Scientist: Which surface of the target does this minibinder cover?

Colleague: It covers a largely hydrophobic patch of strands, the neighbouring loops and the C-terminal tail of the molybdopterin synthase sulfur carrier subunit from a Gemmatimonadota bacterium. All structures and outcomes here are computed, not measured, with each effect judged by comparing predicted interfaces.

Scientist: The target sequence is MSNRSSVTVVVPSSLRELTGGRTRLQLQARSVEEVLAQIRESEPLLAGRLFADGGEVRGFINVFVDGTEIRHLEPACRELRSGAVVTIVPSVAGG

The 91-residue starting binder is SNIEIQLPNVYKLMKMLLADIEAAIKKAGKKKRKKFKKLRKKLKKVIKKHEKLIAEAPGMPDEEAQDKLVDLMEEMFNIGANFKAVDKEPQ

Here is the predicted structure of the unmutated complex.
Amino acid sequence: MSNRSSVTVVVPSSLRELTGGRTRLQLQARSVEEVLAQIRESEPLLAGRLFADGGEVRGFINVFVDGTEIRHLEPACRELRSGAVVTIVPSVAGG
Amino acid sequence: SNIEIQLPNVYKLMKMLLADIEAAIKKAGKKKRKKFKKLRKKLKKVIKKHEKLIAEAPGMPDEEAQDKLVDLMEEMFNIGANFKAVDKEPQ
């Protein structure tokens, strides 16, 4: 609980070019917020897609923990256990 | 496994979006109803793919199931974004 957990970050195939062809990133993190901070530091192309200039996650980006959208999680549930999967899913209107 | 948790959670989201679109069809004027029916058709196809994934995932490597799931989630969210845009249009 006090240590970082082994976390897999998953992106759809549409974002693979931004991660060097990977759909999965392995990170050590305690929370979704820490996952996002690590992406900002270590994955510049993906970060450009995810974060607005002010550092906030763009409104068309949906983030999940183990299949549950983070906006629907209680704050205590935003802590990550080892084996957690964080999924980052863009959406685009107007197709 | 984690995919066993994710699959039903995402399925529930798809069914909730379908219910929202169905409700919107009942309330919509002629122009919006046509657009909502098109979105409903697309979402039903995504739901069928997801149901197939639920059935096949036990015999599939977890990484393969996860890759398929996240692409279906993107399809669902694109439909959701289009639904919200249509819902905001004047009648």
């Amino acid at each position: 609980m006090s240590n970082r957990s082994s976390v897999t970050v998953v992106v759809p195939s549409s974002l693979r070019e931004l991660t060097g062809g990977r759909t999965r990133l392995q990170l050590q993190a305690r929370s979704v917020e820490e996952v996002l901070a690590q992406i900002r530091e270590s994955e510049p192309l993906l970060a450009g897609r995810l974060f607005a200039d002010g550092g906030e996650v763009r409104g068309f980006i949906n983030v999940f923990v183990d299949g549950t959208e983070i906006r629907h999680l209680e704050p205590a549930c935003r802590e990550l256990r080892s084996g957690a999967v964080v999924t980052i899913v863009p959406s685009v209107a107007g197709g | 496994s984690n995919i066993e948790i994710q699959l039903p959670n995402v399925y529930k989201l798809m069914k909730m979006l379908l219910a929202d679109i169905e409700a919107a069809i009942k309330k919509a004027g002629k122009k919006k109803r046509k657009k909502f029916k098109k979105l409903r058709k697309k979402l039903k196809k995504v739901i069928k793919k997801h149901e197939k994934l639920i059935a096949e995932a036990p015999g599939m490597p977890d990484e393969e199931a996860q890759d398929k799931l996240v692409d279906l989630m993107e399809e669902m969210f694109n439909i959701g974004a289009n639904f919200k845009a249509v819902d905001k249009e004047p009648q």

How do they meet?

Colleague: The binder's first helix lies by the target's Phe64 and the loop around Asp66. Its third helix runs from target Arg24 across the strands to the tail. Each mutant is built on, and compared with, the best design so far, which we call the working design.

Scientist: What does N82E do, late in the third helix?

Colleague: Predicted affinity stays about level. Asn82 touches target Ala93 and hydrogen-bonds to the backbone of Gly94 and Gly95, while glutamate finds no lasting partner. Those tail contacts seem dispensable here. The working design is unchanged.

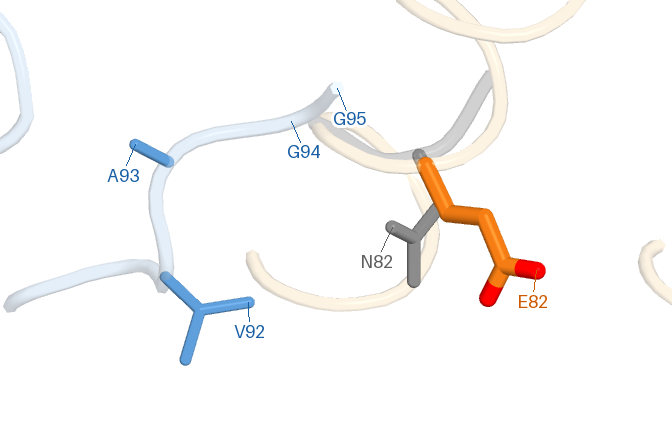
N82E beside target Val92 to Gly95, with the old side chain gray, the new one orange and target residues blue. In every panel, a dashed line is a polar contact in that particular model; a bond that most other predictions lack is treated as absent in the text.

Scientist: And L13M in the first helix, with E63D in the third?

Colleague: Predicted affinity hardly moves, so neither is kept. Methionine rests against target Phe64 as leucine does. Asp63 retains the backbone hydrogen bond and packing with target Arg24, but the shorter acid loses the salt bridge.

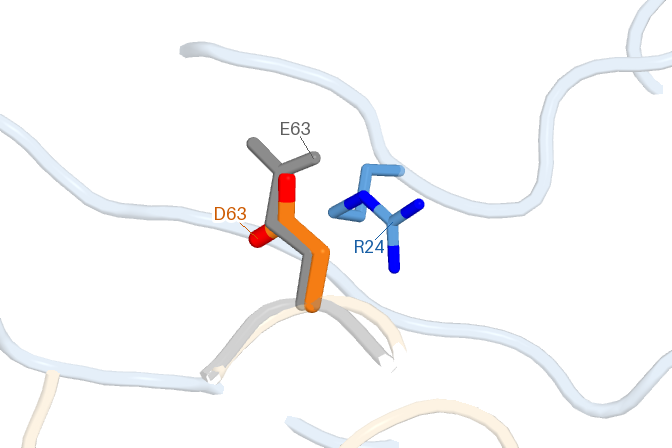
E63D beside target Arg24.

Scientist: What about D67H with N82Q, both in the third helix?

Colleague: Predicted affinity falls, and both are dropped. Asp67 hydrogen-bonds to target Thr23 and forms a salt bridge with Arg24, whereas histidine only grazes Ser13 and Thr23. Gln82 lets go of the target's tail. Since N82E does that without penalty, losing the acid at 67 is the likelier cause, though it isn't tested alone.

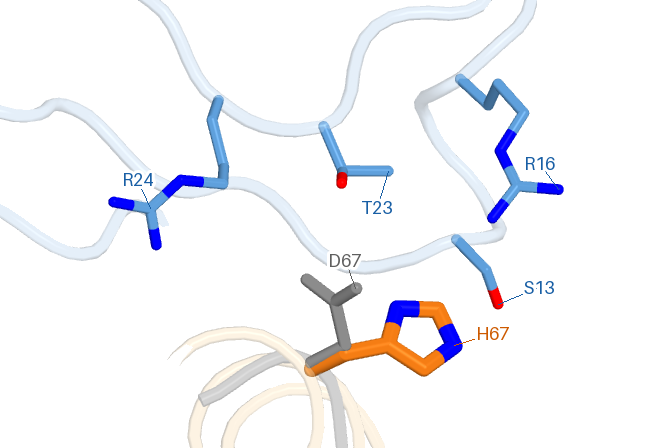
D67H with target Ser13, Arg16, Thr23 and Arg24.

Scientist: How does F77V fare, in the same helix?

Colleague: Predicted affinity rises sharply, and this becomes the working design. Valine keeps phenylalanine's contacts with target Asn62, Phe64 and Val89 and adds Ser91. Among other shifts, binder Met76 now reaches target Phe64. A smaller side chain probably lets the helix settle better against the strands.

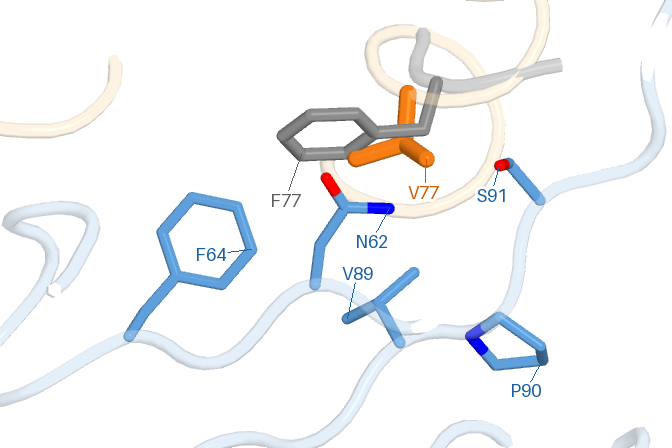
F77V among target Asn62, Phe64, Val89 and Ser91.

Scientist: Suppose we add E74T and V77A, a turn apart.

Colleague: That raises predicted affinity, and both join the working design. Glu74 lies against target Pro12 and Val89 and hydrogen-bonds to Ser14, while threonine only brushes that area. Ala77 also touches the target more lightly than valine, and binder Ala81 and Asn82 gain contact with target Ala93. Less bulk may suit this stretch, but the contacts don't clearly explain the gain, and neither mutation can be credited alone.

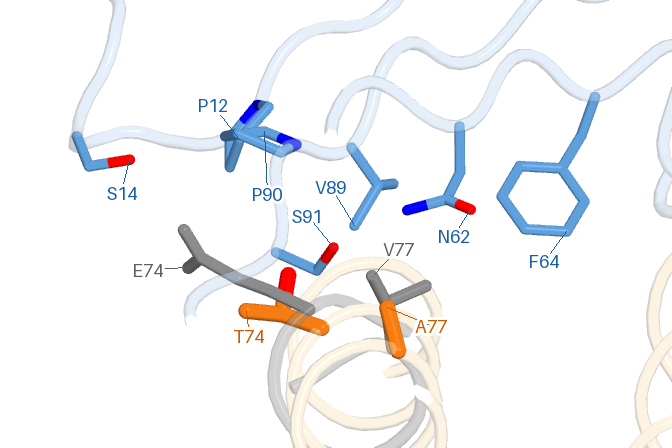
E74T and V77A with target Pro12, Ser14, Asn62 and Val89.

Scientist: What follows from V70Q and N82S, also in the third helix?

Colleague: A fall in predicted affinity, so neither stays. Gln70 keeps valine's contact with target Pro12 and adds a hydrogen bond to the Ile88 backbone. Ser82 loses the target's tail, and binder Glu63 loses its backbone bond to target Arg24. Taking a polar amide out of water may cost more than the new bond repays, but the two mutations aren't separated.

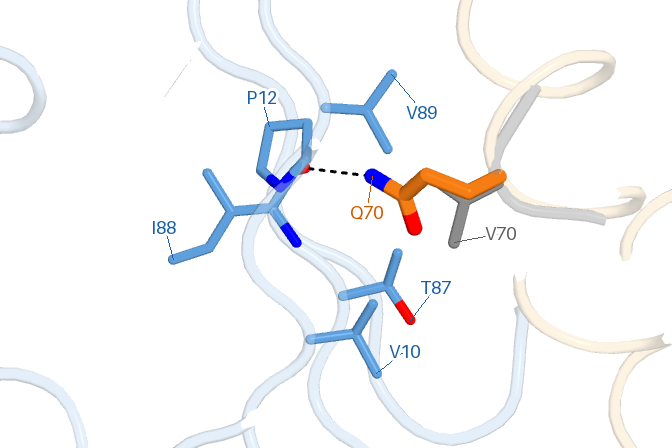
V70Q near target Pro12, Thr87 and Ile88.

Scientist: And L13I, back in the first helix?

Colleague: Predicted affinity is essentially unchanged. Isoleucine meets target Phe64 as leucine does, so either hydrophobic shape seems to serve. Leu13 stays.

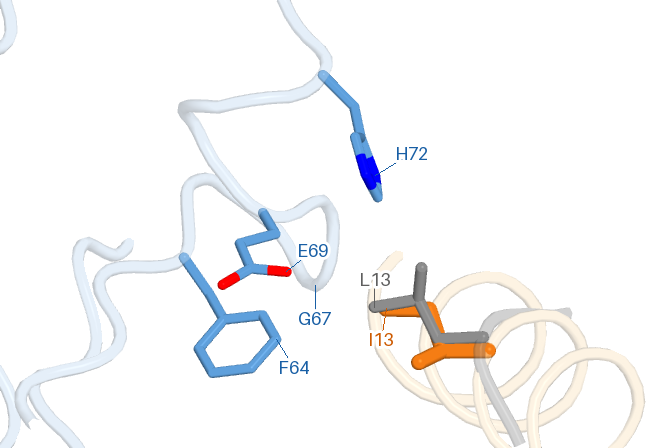
L13I near target Phe64 and Gly67.

Scientist: What happens with M73Y and N78A in the third helix?

Colleague: Together they lower predicted affinity and are set aside. Tyrosine keeps methionine's contacts with target Phe64 and Thr87, adds Val89 and hydrogen-bonds to the Gly67 backbone. But Ala78 cannot make asparagine's bond to the target's Val92 backbone, and binder Gln6 and Asn9 each lose a loop contact. The missing bond, or tyrosine crowding the first helix, could be responsible.

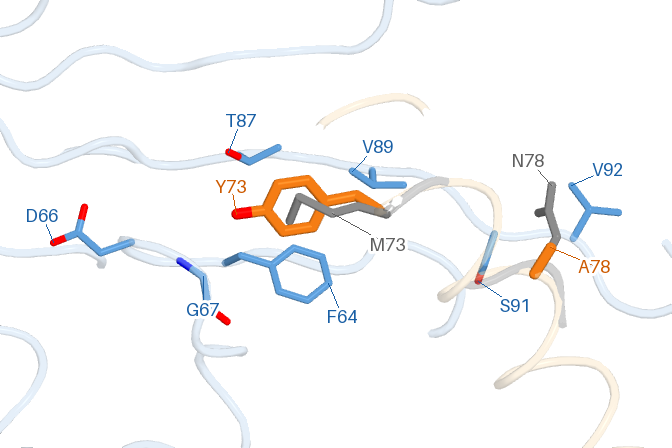
M73Y and N78A with target Phe64, Gly67, Thr87 and Val92.

Scientist: How about I5F in the first helix and E63R in the third?

Colleague: Predicted affinity falls, leaving the working design as it is. Either residue at position 5 only skims target Asp66. Arg63 loses the backbone bond to target Arg24 and brings a positive charge close to it, so repulsion is the more plausible explanation.

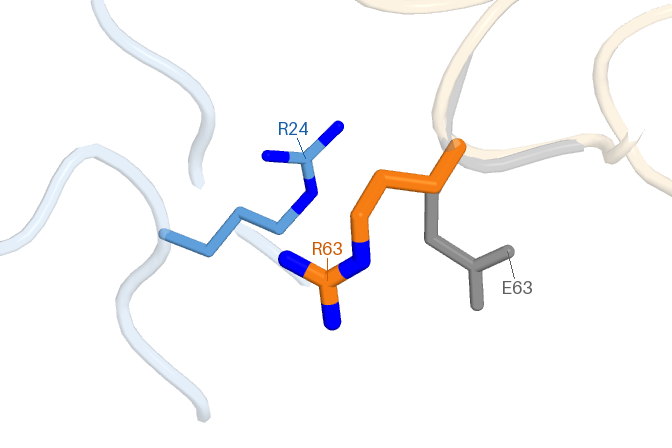
E63R beside target Arg24.

Scientist: What does A85R do, near the end of the third helix?

Colleague: It makes no real difference to predicted affinity and isn't kept. Alanine scarcely reaches target Ala93, and arginine only brushes Ala93 and Gly94, which suggests a position on the fringe of the interface.

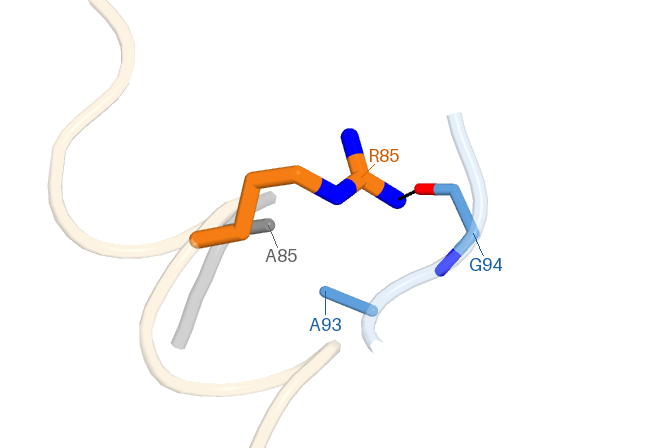
A85R near target Ala93 and Gly94.

Scientist: And Q6R with L13P, both in the first helix?

Colleague: Predicted affinity falls steeply, so both are discarded. Arg6 still touches target Asp66, Gly67 and Val85, as glutamine does, but Pro13 loses leucine's hold on target Phe64. Proline tends to disrupt helices, which could explain this, although arginine may contribute too.

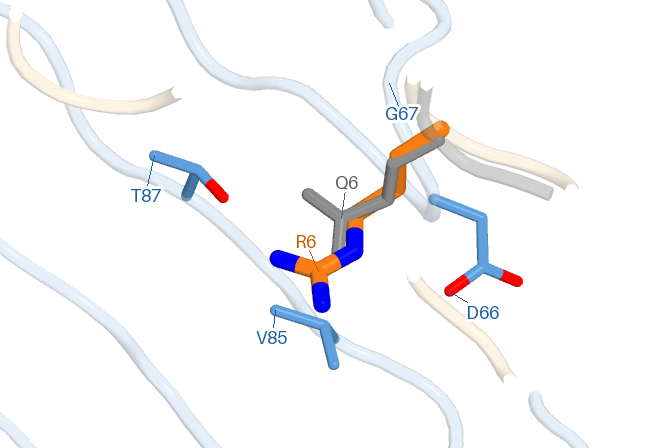
Q6R with target Asp66, Gly67 and Val85.

Scientist: What about Q6I alone?

Colleague: The fall in predicted affinity is large, and Gln6 stays. Isoleucine keeps target Asp66 and Val85 but misses Gly67. Some contacts form elsewhere, yet binder Val10 also loses target Gly67, and binder Met76 loses target Phe64. Glutamine's length and polar tip may help seat the helix against this loop.

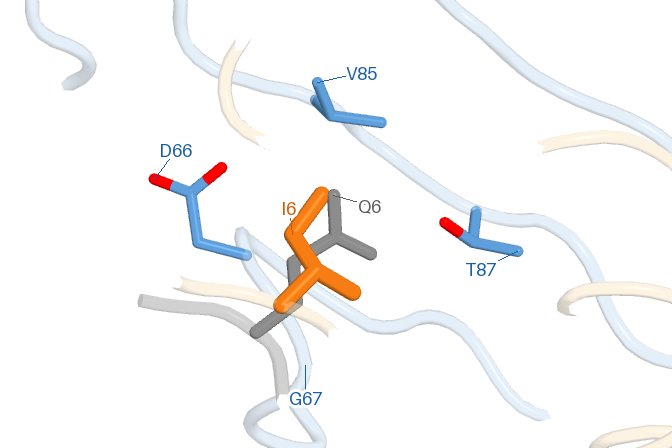
Q6I with target Asp66, Gly67 and Val85.

Scientist: How does N2V fare, at the start of that helix?

Colleague: It lowers predicted affinity, so Asn2 remains. Asparagine hydrogen-bonds to target Asp66 and the Gly83 backbone while resting on Val85. Valine's side chain can't form those bonds and makes no stable contact, which probably accounts for the loss.

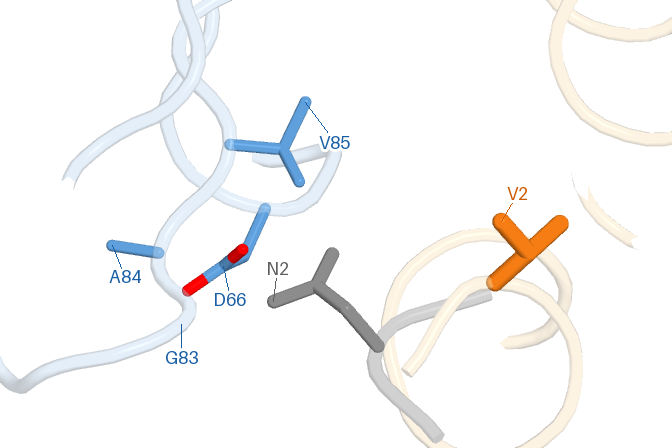
N2V near target Asp66, Gly83 and Val85.

Scientist: What if Q6S is paired with L13V?

Colleague: Predicted affinity falls a long way, and neither is adopted. Serine only grazes target Asp66 and Gly67, valine no longer reaches target Phe64, and binder Asn2 loses its bond to target Gly83. Both replacements may be too short, though their shares of the loss are unknown.

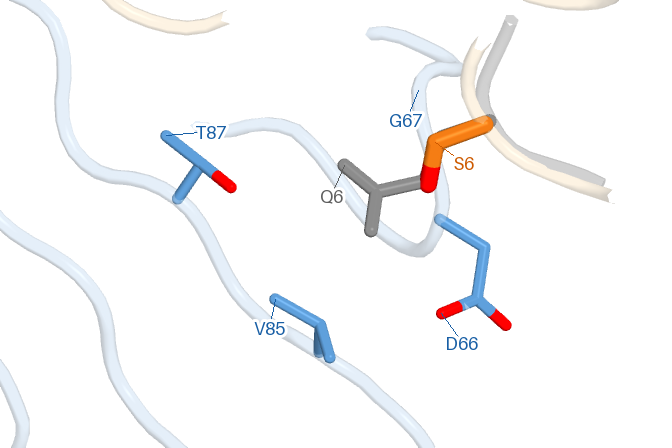
Q6S with target Asp66, Gly67 and Val85.

Scientist: And Q6N, with A81S in the third helix?

Colleague: Predicted affinity falls heavily, and the pair is left out. In the working design, Gln6 touches target Asp66, Gly67 and Val85, and Ala81 touches target Ala93. The mutant can't be placed reliably on the target, so its contacts offer no explanation.

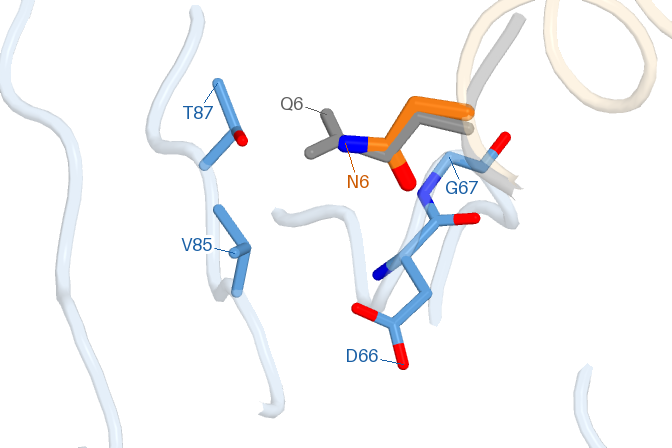
Q6N with target Asp66, Gly67 and Val85.

Scientist: What comes of N9Q in the first helix and N82L in the third?

Colleague: Predicted affinity falls, so both asparagines stay. Gln9 keeps the contact with target Gly67 and the hydrogen bond to Thr68, but loses the bond to the Asp66 backbone. Leu82 leaves the tail, and binder Ala81 loses target Ala93. Given the earlier tolerance of N82E, position 9 may matter more, but that result comes from a different working design.

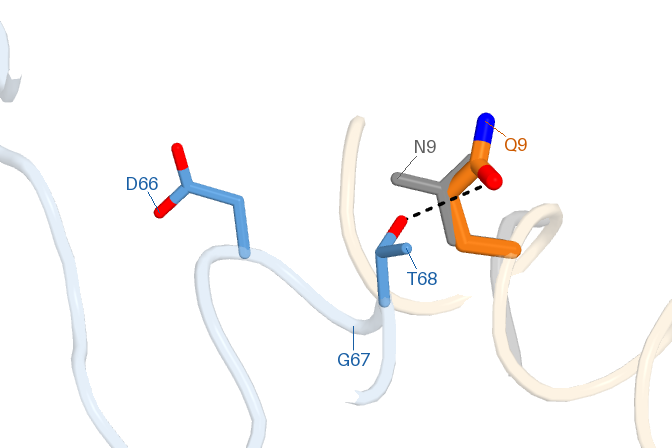
N9Q beside target Asp66, Gly67 and Thr68.

Scientist: What does L13F do?

Colleague: Predicted affinity holds about steady, and leucine is retained. Phenylalanine keeps target Phe64 and extends to Glu69 and His72, while binder Glu63 loses its backbone bond to target Arg24. The wider reach brings no evident net benefit.

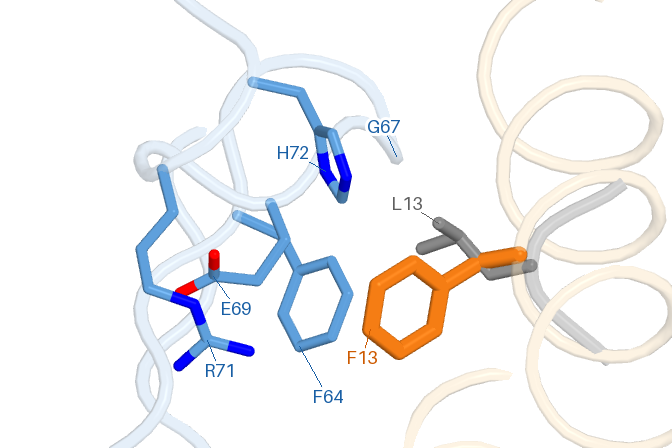
L13F with target Phe64, Glu69 and His72.

Scientist: Which design is best overall?

Colleague: The one carrying E74T and F77A relative to the start, reached by way of F77V. Its predicted affinity is far higher than the starting binder's, and its interface is modelled with confidence.

Its sequence is SNIEIQLPNVYKLMKMLLADIEAAIKKAGKKKRKKFKKLRKKLKKVIKKHEKLIAEAPGMPDEEAQDKLVDLMTEMANIGANFKAVDKEPQ

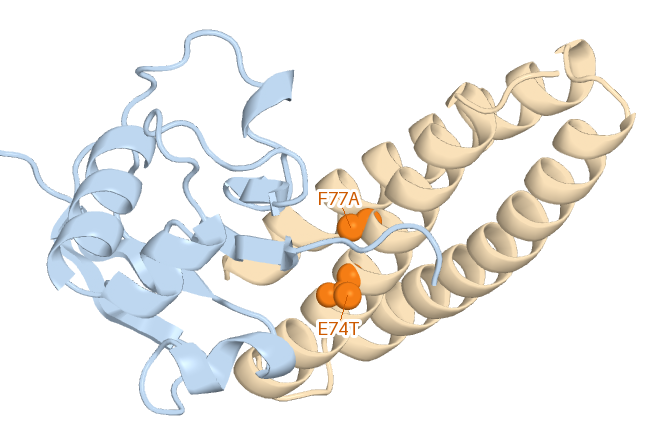
The final complex, with the target pale blue, the binder pale orange and the side chains from E74T and F77A as orange spheres.

Scientist: So what does this target want from a binder?

Colleague: On the binder's first helix, the predictions favor amide side chains around the target's Asp66 loop: Gln6 above all, Asn2, and probably Asn9. Position 13 appears to need a hydrophobic residue that reaches target Phe64, with leucine, methionine, isoleucine and phenylalanine performing similarly.

On the third helix, they favor small residues facing the area around target Val89, namely Ala77 together with Thr74. Binder Val70, Met73 and Met76 supply hydrophobic contact, Asp67 pairs with target Arg24, and Asn78 bonds to the target's Val92 backbone, though none of these is tested alone. Binder positions 82 and 85 each tolerate a charged replacement.

The predictions argue against a bulky ring at 77 and against replacing Gln6 or Asn2. Less certainly, because the evidence comes from paired mutations, they disfavor positive charge near target Arg24, proline in the first helix, glutamine at 70 and tyrosine at 73. Extra contacts alone are a poor guide here, since both gains in predicted affinity come with smaller side chains.